# Swapping side chains on a minibinder for a MarR family protein

The target is a MarR family protein from Bacillota.

Target sequence: MGKLGFYYESYGIPRIGGRILGYILLCDSPISAERISSALSISRASVSTNLRLLMNYGFIEKKMVQQGRNDFYVMAKSAWENALTTRINGFRSLMNILETDFLSTNNSSMNEMREWCQLMYSIHEKARNEWKKRR

Starting binder: SEKLVREFMYGVAPLADILFMLRERGDEEKYERFARLFERYQEAFMRLVENIDDEEEAERLAREIRRLVYQMLRIVAE

All structures and outcomes here come from computational prediction, not from measurement.

## Round 1: R6Q, L73F, V76L

In the starting binder, our first reference, Arg6 grazes target Asn56. Leu73 sits against target Leu94, Phe102 and Met113, and Val76 against Ser109, Met110 and Met113.

Predicted affinity decreases. Gln6 has no lasting partner and Leu76 keeps valine's contacts. Phe73 reaches target Ile97 and Leu98 but leaves Met113, while binder Tyr70 loses target Ile97 and its hydrogen bond to Asp101. The new ring may crowd its neighbour.

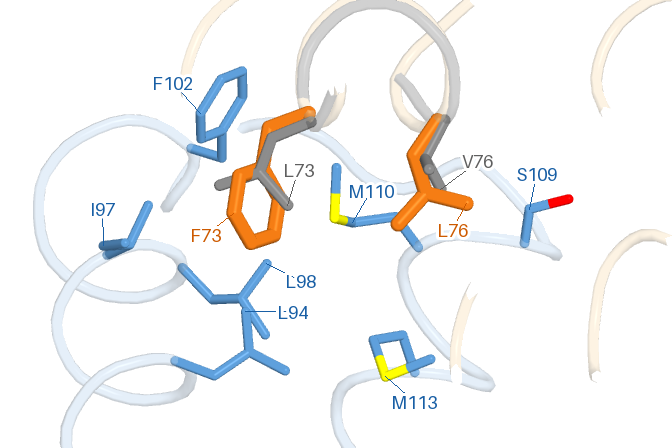
L73F and V76L near target Leu94, Phe102 and Met113, with old side chains gray, new ones orange and target residues blue. In every panel, a dashed line is a polar contact in that particular model; a bond that most other predictions lack is treated as absent in the text.

## Round 2: V12L, P14F, V49T

Binder Val12 touches target Gly12, Pro14 rests on target Gly90, Phe91 and Leu94, and Val49 meets target Thr49, Arg52 and Leu53.

The variant comes out behind in the prediction. Leu12 moves to target Tyr57, Phe14 trades target Phe91 for Ser93, and Thr49 makes only glancing contact. Looser packing could be the cost.

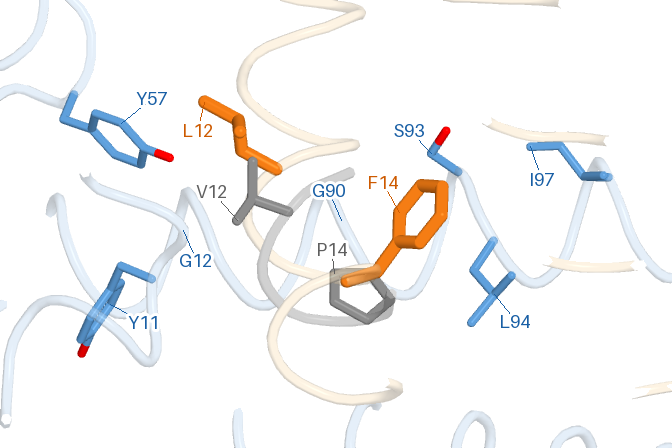
P14F and V12L near target Tyr57, Gly90, Ser93 and Leu94.

## Round 3: M9I, Q42V, E78N

Binder Met9 lies against target Asn56 and Tyr57, Gln42 has no stable contact, and the terminal Glu78 makes a backbone hydrogen bond to target Asn107.

Computed binding goes down. Ile9 keeps the same partners and Val42 finds none, while Asn78 only brushes target Asn107. A loosened tail may contribute.

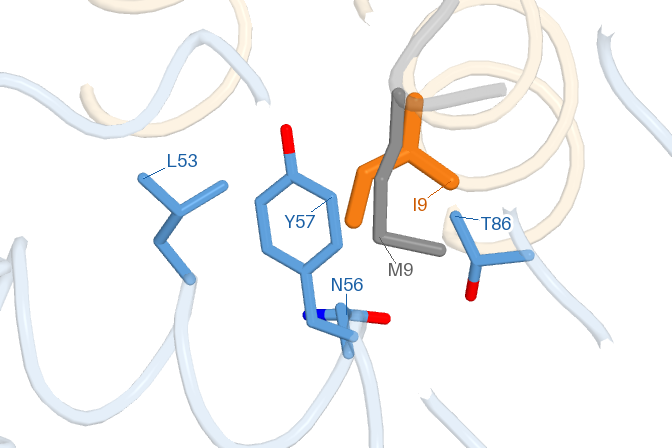
M9I beside target Asn56 and Tyr57.

## Round 4: R6K, I18T, I52R

Binder Arg6 skims target Asn56, Ile18 contacts target Leu94 and Met113, and the loop residue Ile52 leans on target Arg52.

These swaps are predicted to be neutral, and the reference stays. Lys6 behaves like arginine, Thr18 retains only target Met113, and the new arginine puts positive charge beside target Arg52. The contacts don't explain why this is tolerated.

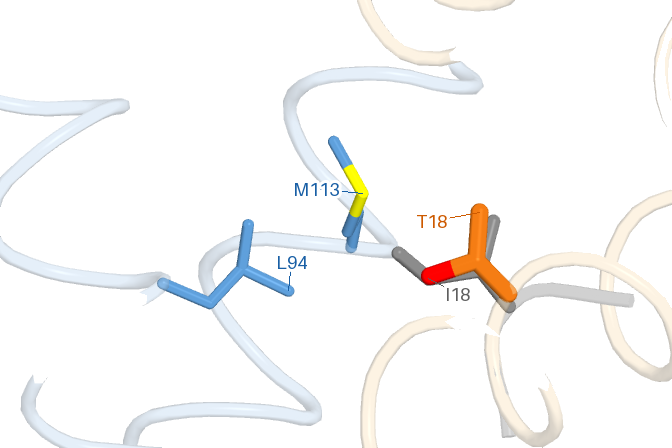
I18T beside target Leu94 and Met113.

## Round 5: V12N, P14V, F45Y

Binder Val12 meets target Gly12, Pro14 covers target Gly90, Phe91 and Leu94, and Phe45 touches target Leu53.

Predicted affinity holds about level, so nothing is kept. Asn12 hydrogen-bonds to the backbone of target Gly12, Val14 loses target Leu94, and Tyr45 stays on target Leu53. Small gains and losses may cancel.

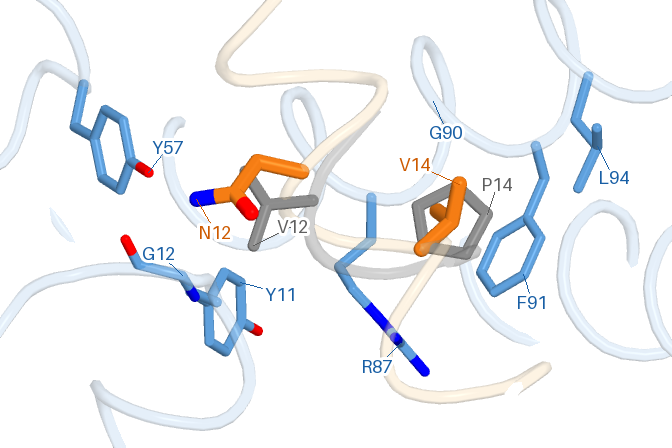
P14V and V12N near target Gly12, Gly90 and Phe91.

## Round 6: M9G, Y10E, G11L

On the binder's first helix, Met9 touches target Asn56 and Tyr57. Tyr10 lies against target Thr86 and hydrogen-bonds to Asn89, while Gly11 has no lasting contact.

Predicted affinity increases, and this design becomes the reference. Gly9 forms a backbone hydrogen bond to target Tyr57, Glu10 preserves tyrosine's contacts, and Leu11 reaches target Ser93 and Leu94. Leucine plausibly adds hydrophobic packing while glycine lets the helix settle closer, but no swap can be credited alone.

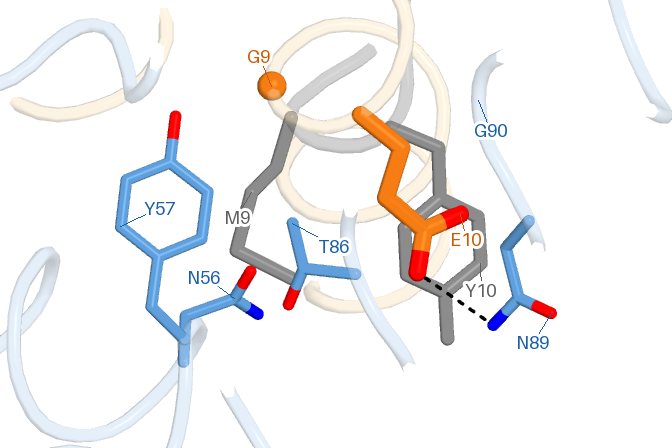
Y10E and M9G near target Asn56, Tyr57, Thr86 and Asn89.

## Round 7: V12L, M21S, A77L

Binder Val12 now lies along target Ser10 to Gly12. Met21 contacts target Ser109, Glu112 and Met113, and Ala77 nestles among target Phe102, Thr105 and Met110.

Computed binding hardly moves, leaving the reference in place. Ser21 loses contact and Leu77 drops a backbone hydrogen bond to target Asn107. Leu12 shifts toward target Ile13 and Pro14, and new packing elsewhere along the first helix may compensate.

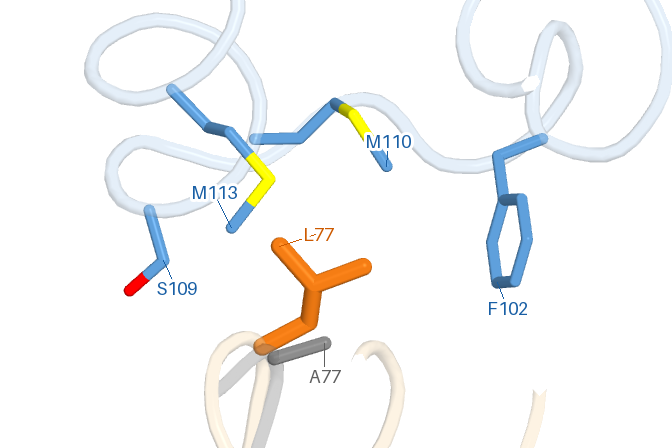
A77L near target Phe102, Ser109 and Met110, with the old binder overlaid on the new pose.

## Round 8: F20K, L73Y, A77E

Binder Phe20 makes no consistent target contact. Leu73 sits among target Leu94, Leu98, Phe102 and Met113, with Ala77 nearby on target Phe102, Thr105 and Met110.

The combination is predicted to be strongly deleterious. Tyr73 loses target Leu98 and Met113, although Glu77 gains a hydrogen bond to target Thr105. A bulky ring with a hydroxyl probably suits this greasy patch poorly. Lys20 remains off the interface, though it could affect the binder's fold.

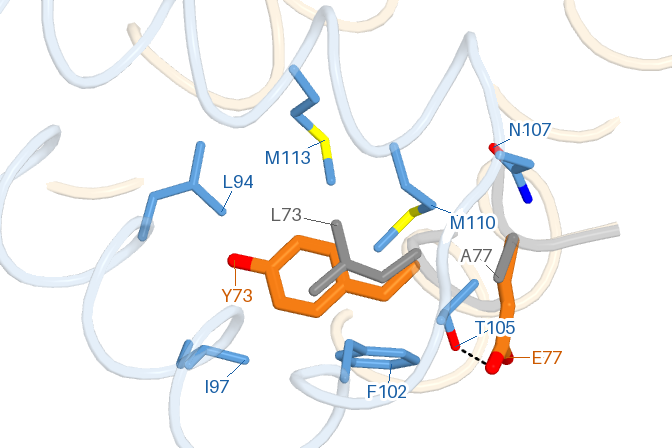
L73Y and A77E near target Leu94, Phe102, Thr105 and Met110.

## Round 9: D17N, Q42K, I52Q

Binder Asp17 forms a salt bridge with target Arg87 and a hydrogen bond with Trp116. Gln42 grazes target Glu9, and Ile52 rests on target Arg52.

This design comes out ahead in the prediction and is the new reference. Asn17 gives up the salt bridge but keeps the hydrogen bond and adds packing against target Phe91. Lys42 has no steady partner, and Gln52 stays on target Arg52, which now pairs with binder Glu2. A neutral amide may suit the aromatic surroundings of position 17 better than a charge.

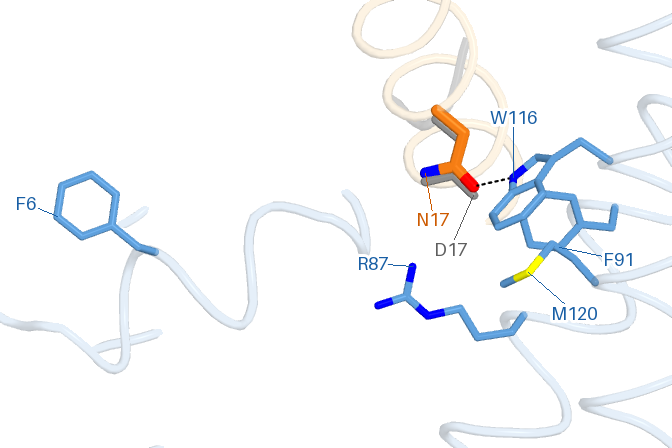
D17N among target Arg87, Phe91 and Trp116.

## Round 10: G9M, E10Y, Q71E

Two of these swaps restore starting residues. Binder Gly9 lightly touches target Tyr11, Gly12 and Tyr57, Glu10 contacts target Thr86 and Asn89, and Gln71 is off the interface.

Computed binding goes down. Tyr10 matches glutamate's contacts and Glu71 makes none. Met9 returns to target Asn56 and Tyr57, while binder Glu2 loses its links to target Arg52 and Asn56. Bulk at position 9 may push the start of the helix away.

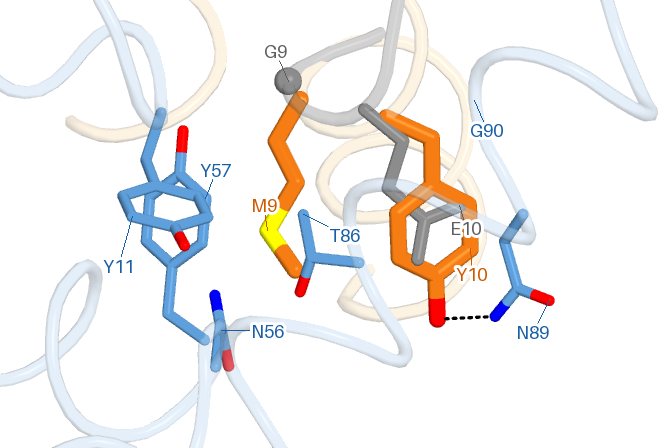
E10Y and G9M near target Asn56, Tyr57 and Asn89.

## Round 11: P14Q, Y70L, A77D

Binder Pro14 covers target Gly90, Phe91 and Leu94. Tyr70 lies on target Ile97 and Phe102 and hydrogen-bonds to Asp101, while Ala77 touches target Thr105, Asn107 and Met110.

The prediction puts this variant behind. Gln14 keeps proline's partners, but Leu70 loses target Ile97, and hydrogen bonds vanish at binder positions 17, 70 and 77. Those scattered losses probably add up.

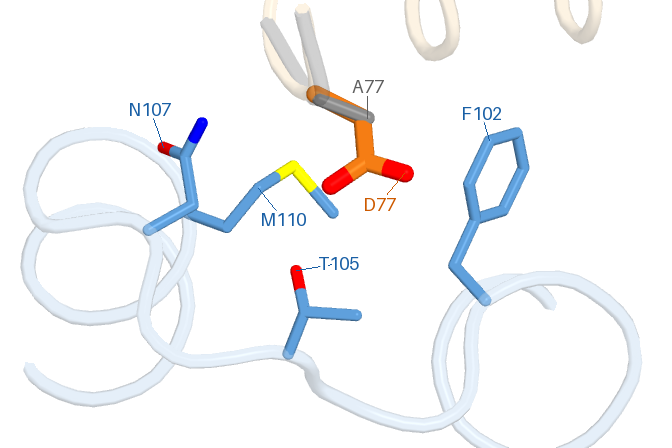
A77D near target Phe102, Thr105, Asn107 and Met110.

## Round 12: E10H, L73F, E78A

Binder Glu10 hydrogen-bonds to target Asn89, Leu73 fills the patch around target Leu98 and Phe102, and Glu78 bonds through its backbone to target Asn107.

Predicted affinity decreases sharply. Ala78 keeps its hydrogen bond, but His10 does not. Phe73 adds target Ile97, yet binder Leu11 loses target Leu94, and binder Asn17 loses target Phe91 and the bond to Trp116. Again, a ring at 73 may disturb the wider fit.

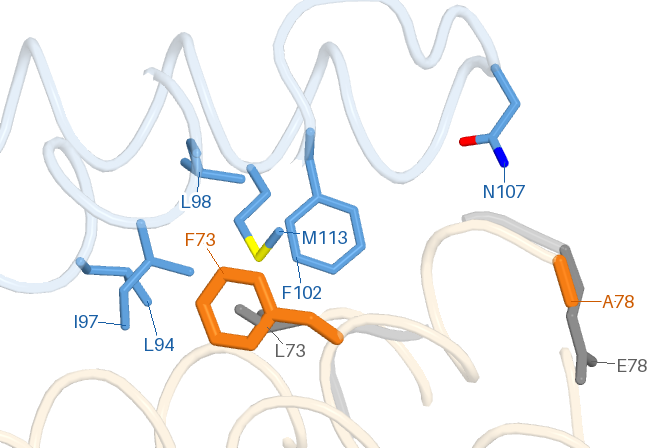
L73F and E78A near target Ile97, Leu98, Phe102 and Asn107.

## Round 13: E10K, V12I, F45H

Binder Glu10 sits on target Thr86 and Asn89, Val12 on target Ser10 and Gly12, and Phe45 on that same glycine.

The set is predicted to be neutral and is not carried forward. Lys10 lies against target Asn89 and Gly90, Ile12 keeps target Ser10, and His45 keeps target Gly12. The tolerated charge reversal suggests that position 10 need not be acidic.

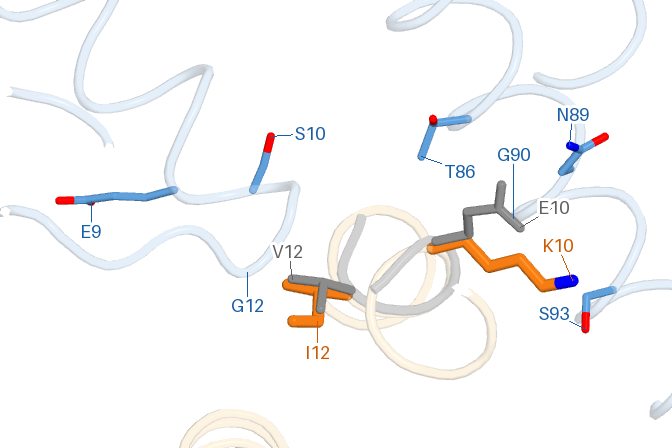
E10K and V12I near target Ser10, Gly12, Asn89 and Gly90.

## Round 14: G9M, V12I, N17D

Binder Gly9 skims the surface around target Tyr57, Val12 touches target Ser10 and Gly12, and Asn17 contacts target Phe91 and Trp116.

Together, the swaps are predicted to be deleterious. Asp17 regains the salt bridge to target Arg87 but leaves Phe91, and Ile12 holds only target Gly12. With Met9 back, binder Glu2 again loses its polar links. Since V12I appeared in a neutral round, the two reversions are likelier causes.

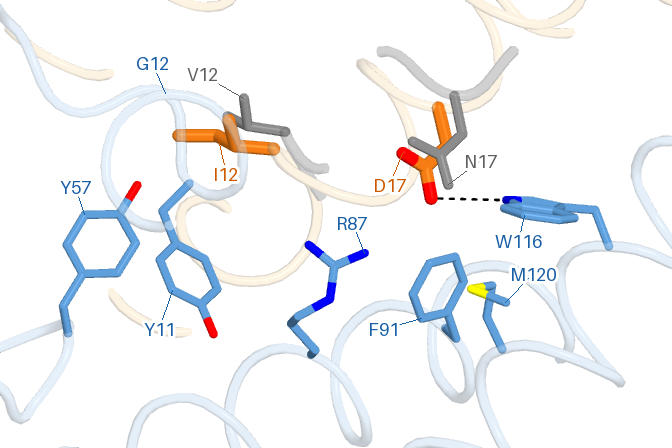
N17D and V12I near target Gly12, Arg87, Phe91 and Trp116.

## Round 15: G9V, F45S, Y70S

Binder Gly9 brushes target Tyr57, Phe45 meets target Gly12, and Tyr70 spans target Ile97, Asp101 and Phe102.

Computed binding goes down steeply. Ser45 loses contact and Ser70 scarcely reaches target Phe102. Val9 presses on target Tyr57, and binder Glu2 again loses its links. Serine is probably too small to replace either ring, and bulk at 9 may add to the cost.

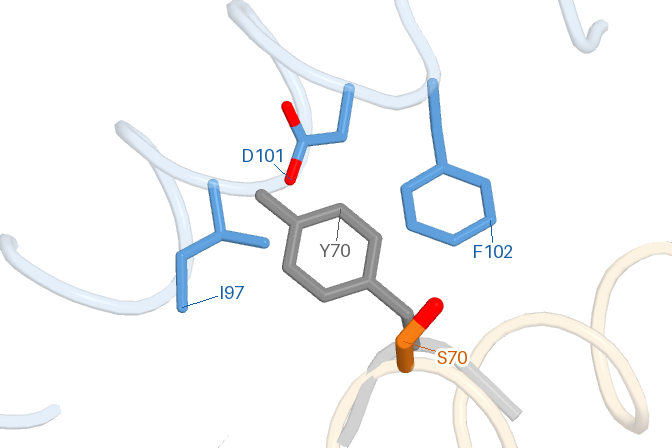
Y70S beside target Ile97, Asp101 and Phe102.

## Round 16: E10Q, R66K, R74S

Binder Glu10 hydrogen-bonds to target Asn89, Arg66 has no regular partner, and Arg74 lies against target Phe102.

Predicted affinity is essentially unchanged, so the reference stands. Gln10 touches target Asn89 and Gly90 without the hydrogen bond, Lys66 stays clear, and Ser74 only grazes target Phe102. The lost interactions appear dispensable.

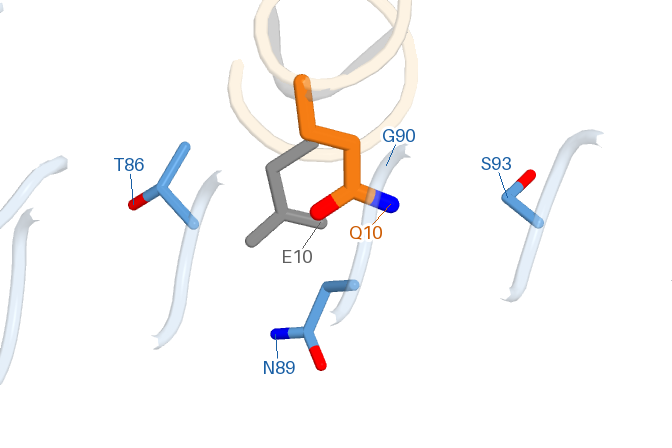
E10Q near target Thr86, Asn89 and Gly90.

## What this target wants

The best design in the predictions is that of round 9, carrying M9G, Y10E, G11L, D17N, Q42K and I52Q.

Final binder: SEKLVREFGELVAPLANILFMLRERGDEEKYERFARLFERYKEAFMRLVENQDDEEEAERLAREIRRLVYQMLRIVAE

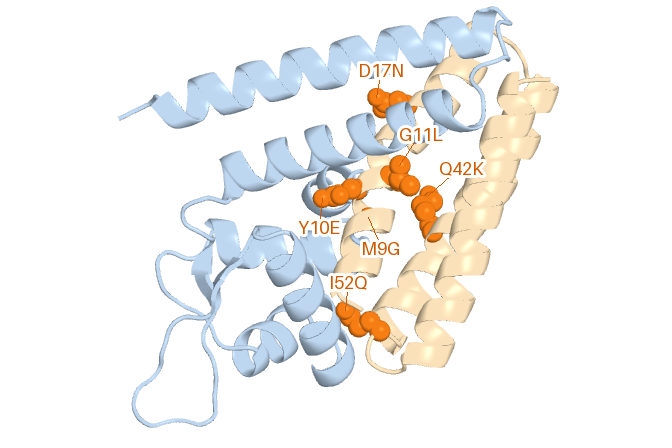
The final complex, with the target pale blue, the binder pale orange and side chains that differ from the start as orange spheres.

Because swaps came in groups, preferences at single positions are inferences. On the binder's third helix, the predictions favor Leu73 against target Leu94, Leu98, Phe102 and Met113, and Tyr70, whose ring packs while its hydroxyl can bond to target Asp101. Every variant with an aromatic at 73 or a smaller residue at 70 falls behind.

On the first helix, they favor tiny Gly9, hydrophobic Leu11 against target Ser93 and Leu94, and neutral Asn17 beside target Phe91 and Trp116. Larger residues at 9 look best avoided. Binder Arg25 also pairs with target Glu112, though its importance is untested.

Binder positions 10, 12 and 45 appear more forgiving, with 45 accepting other aromatic rings. Overall, the predictions favor side chains that fit the target's hydrophobic surface without displacing the polar contacts around it.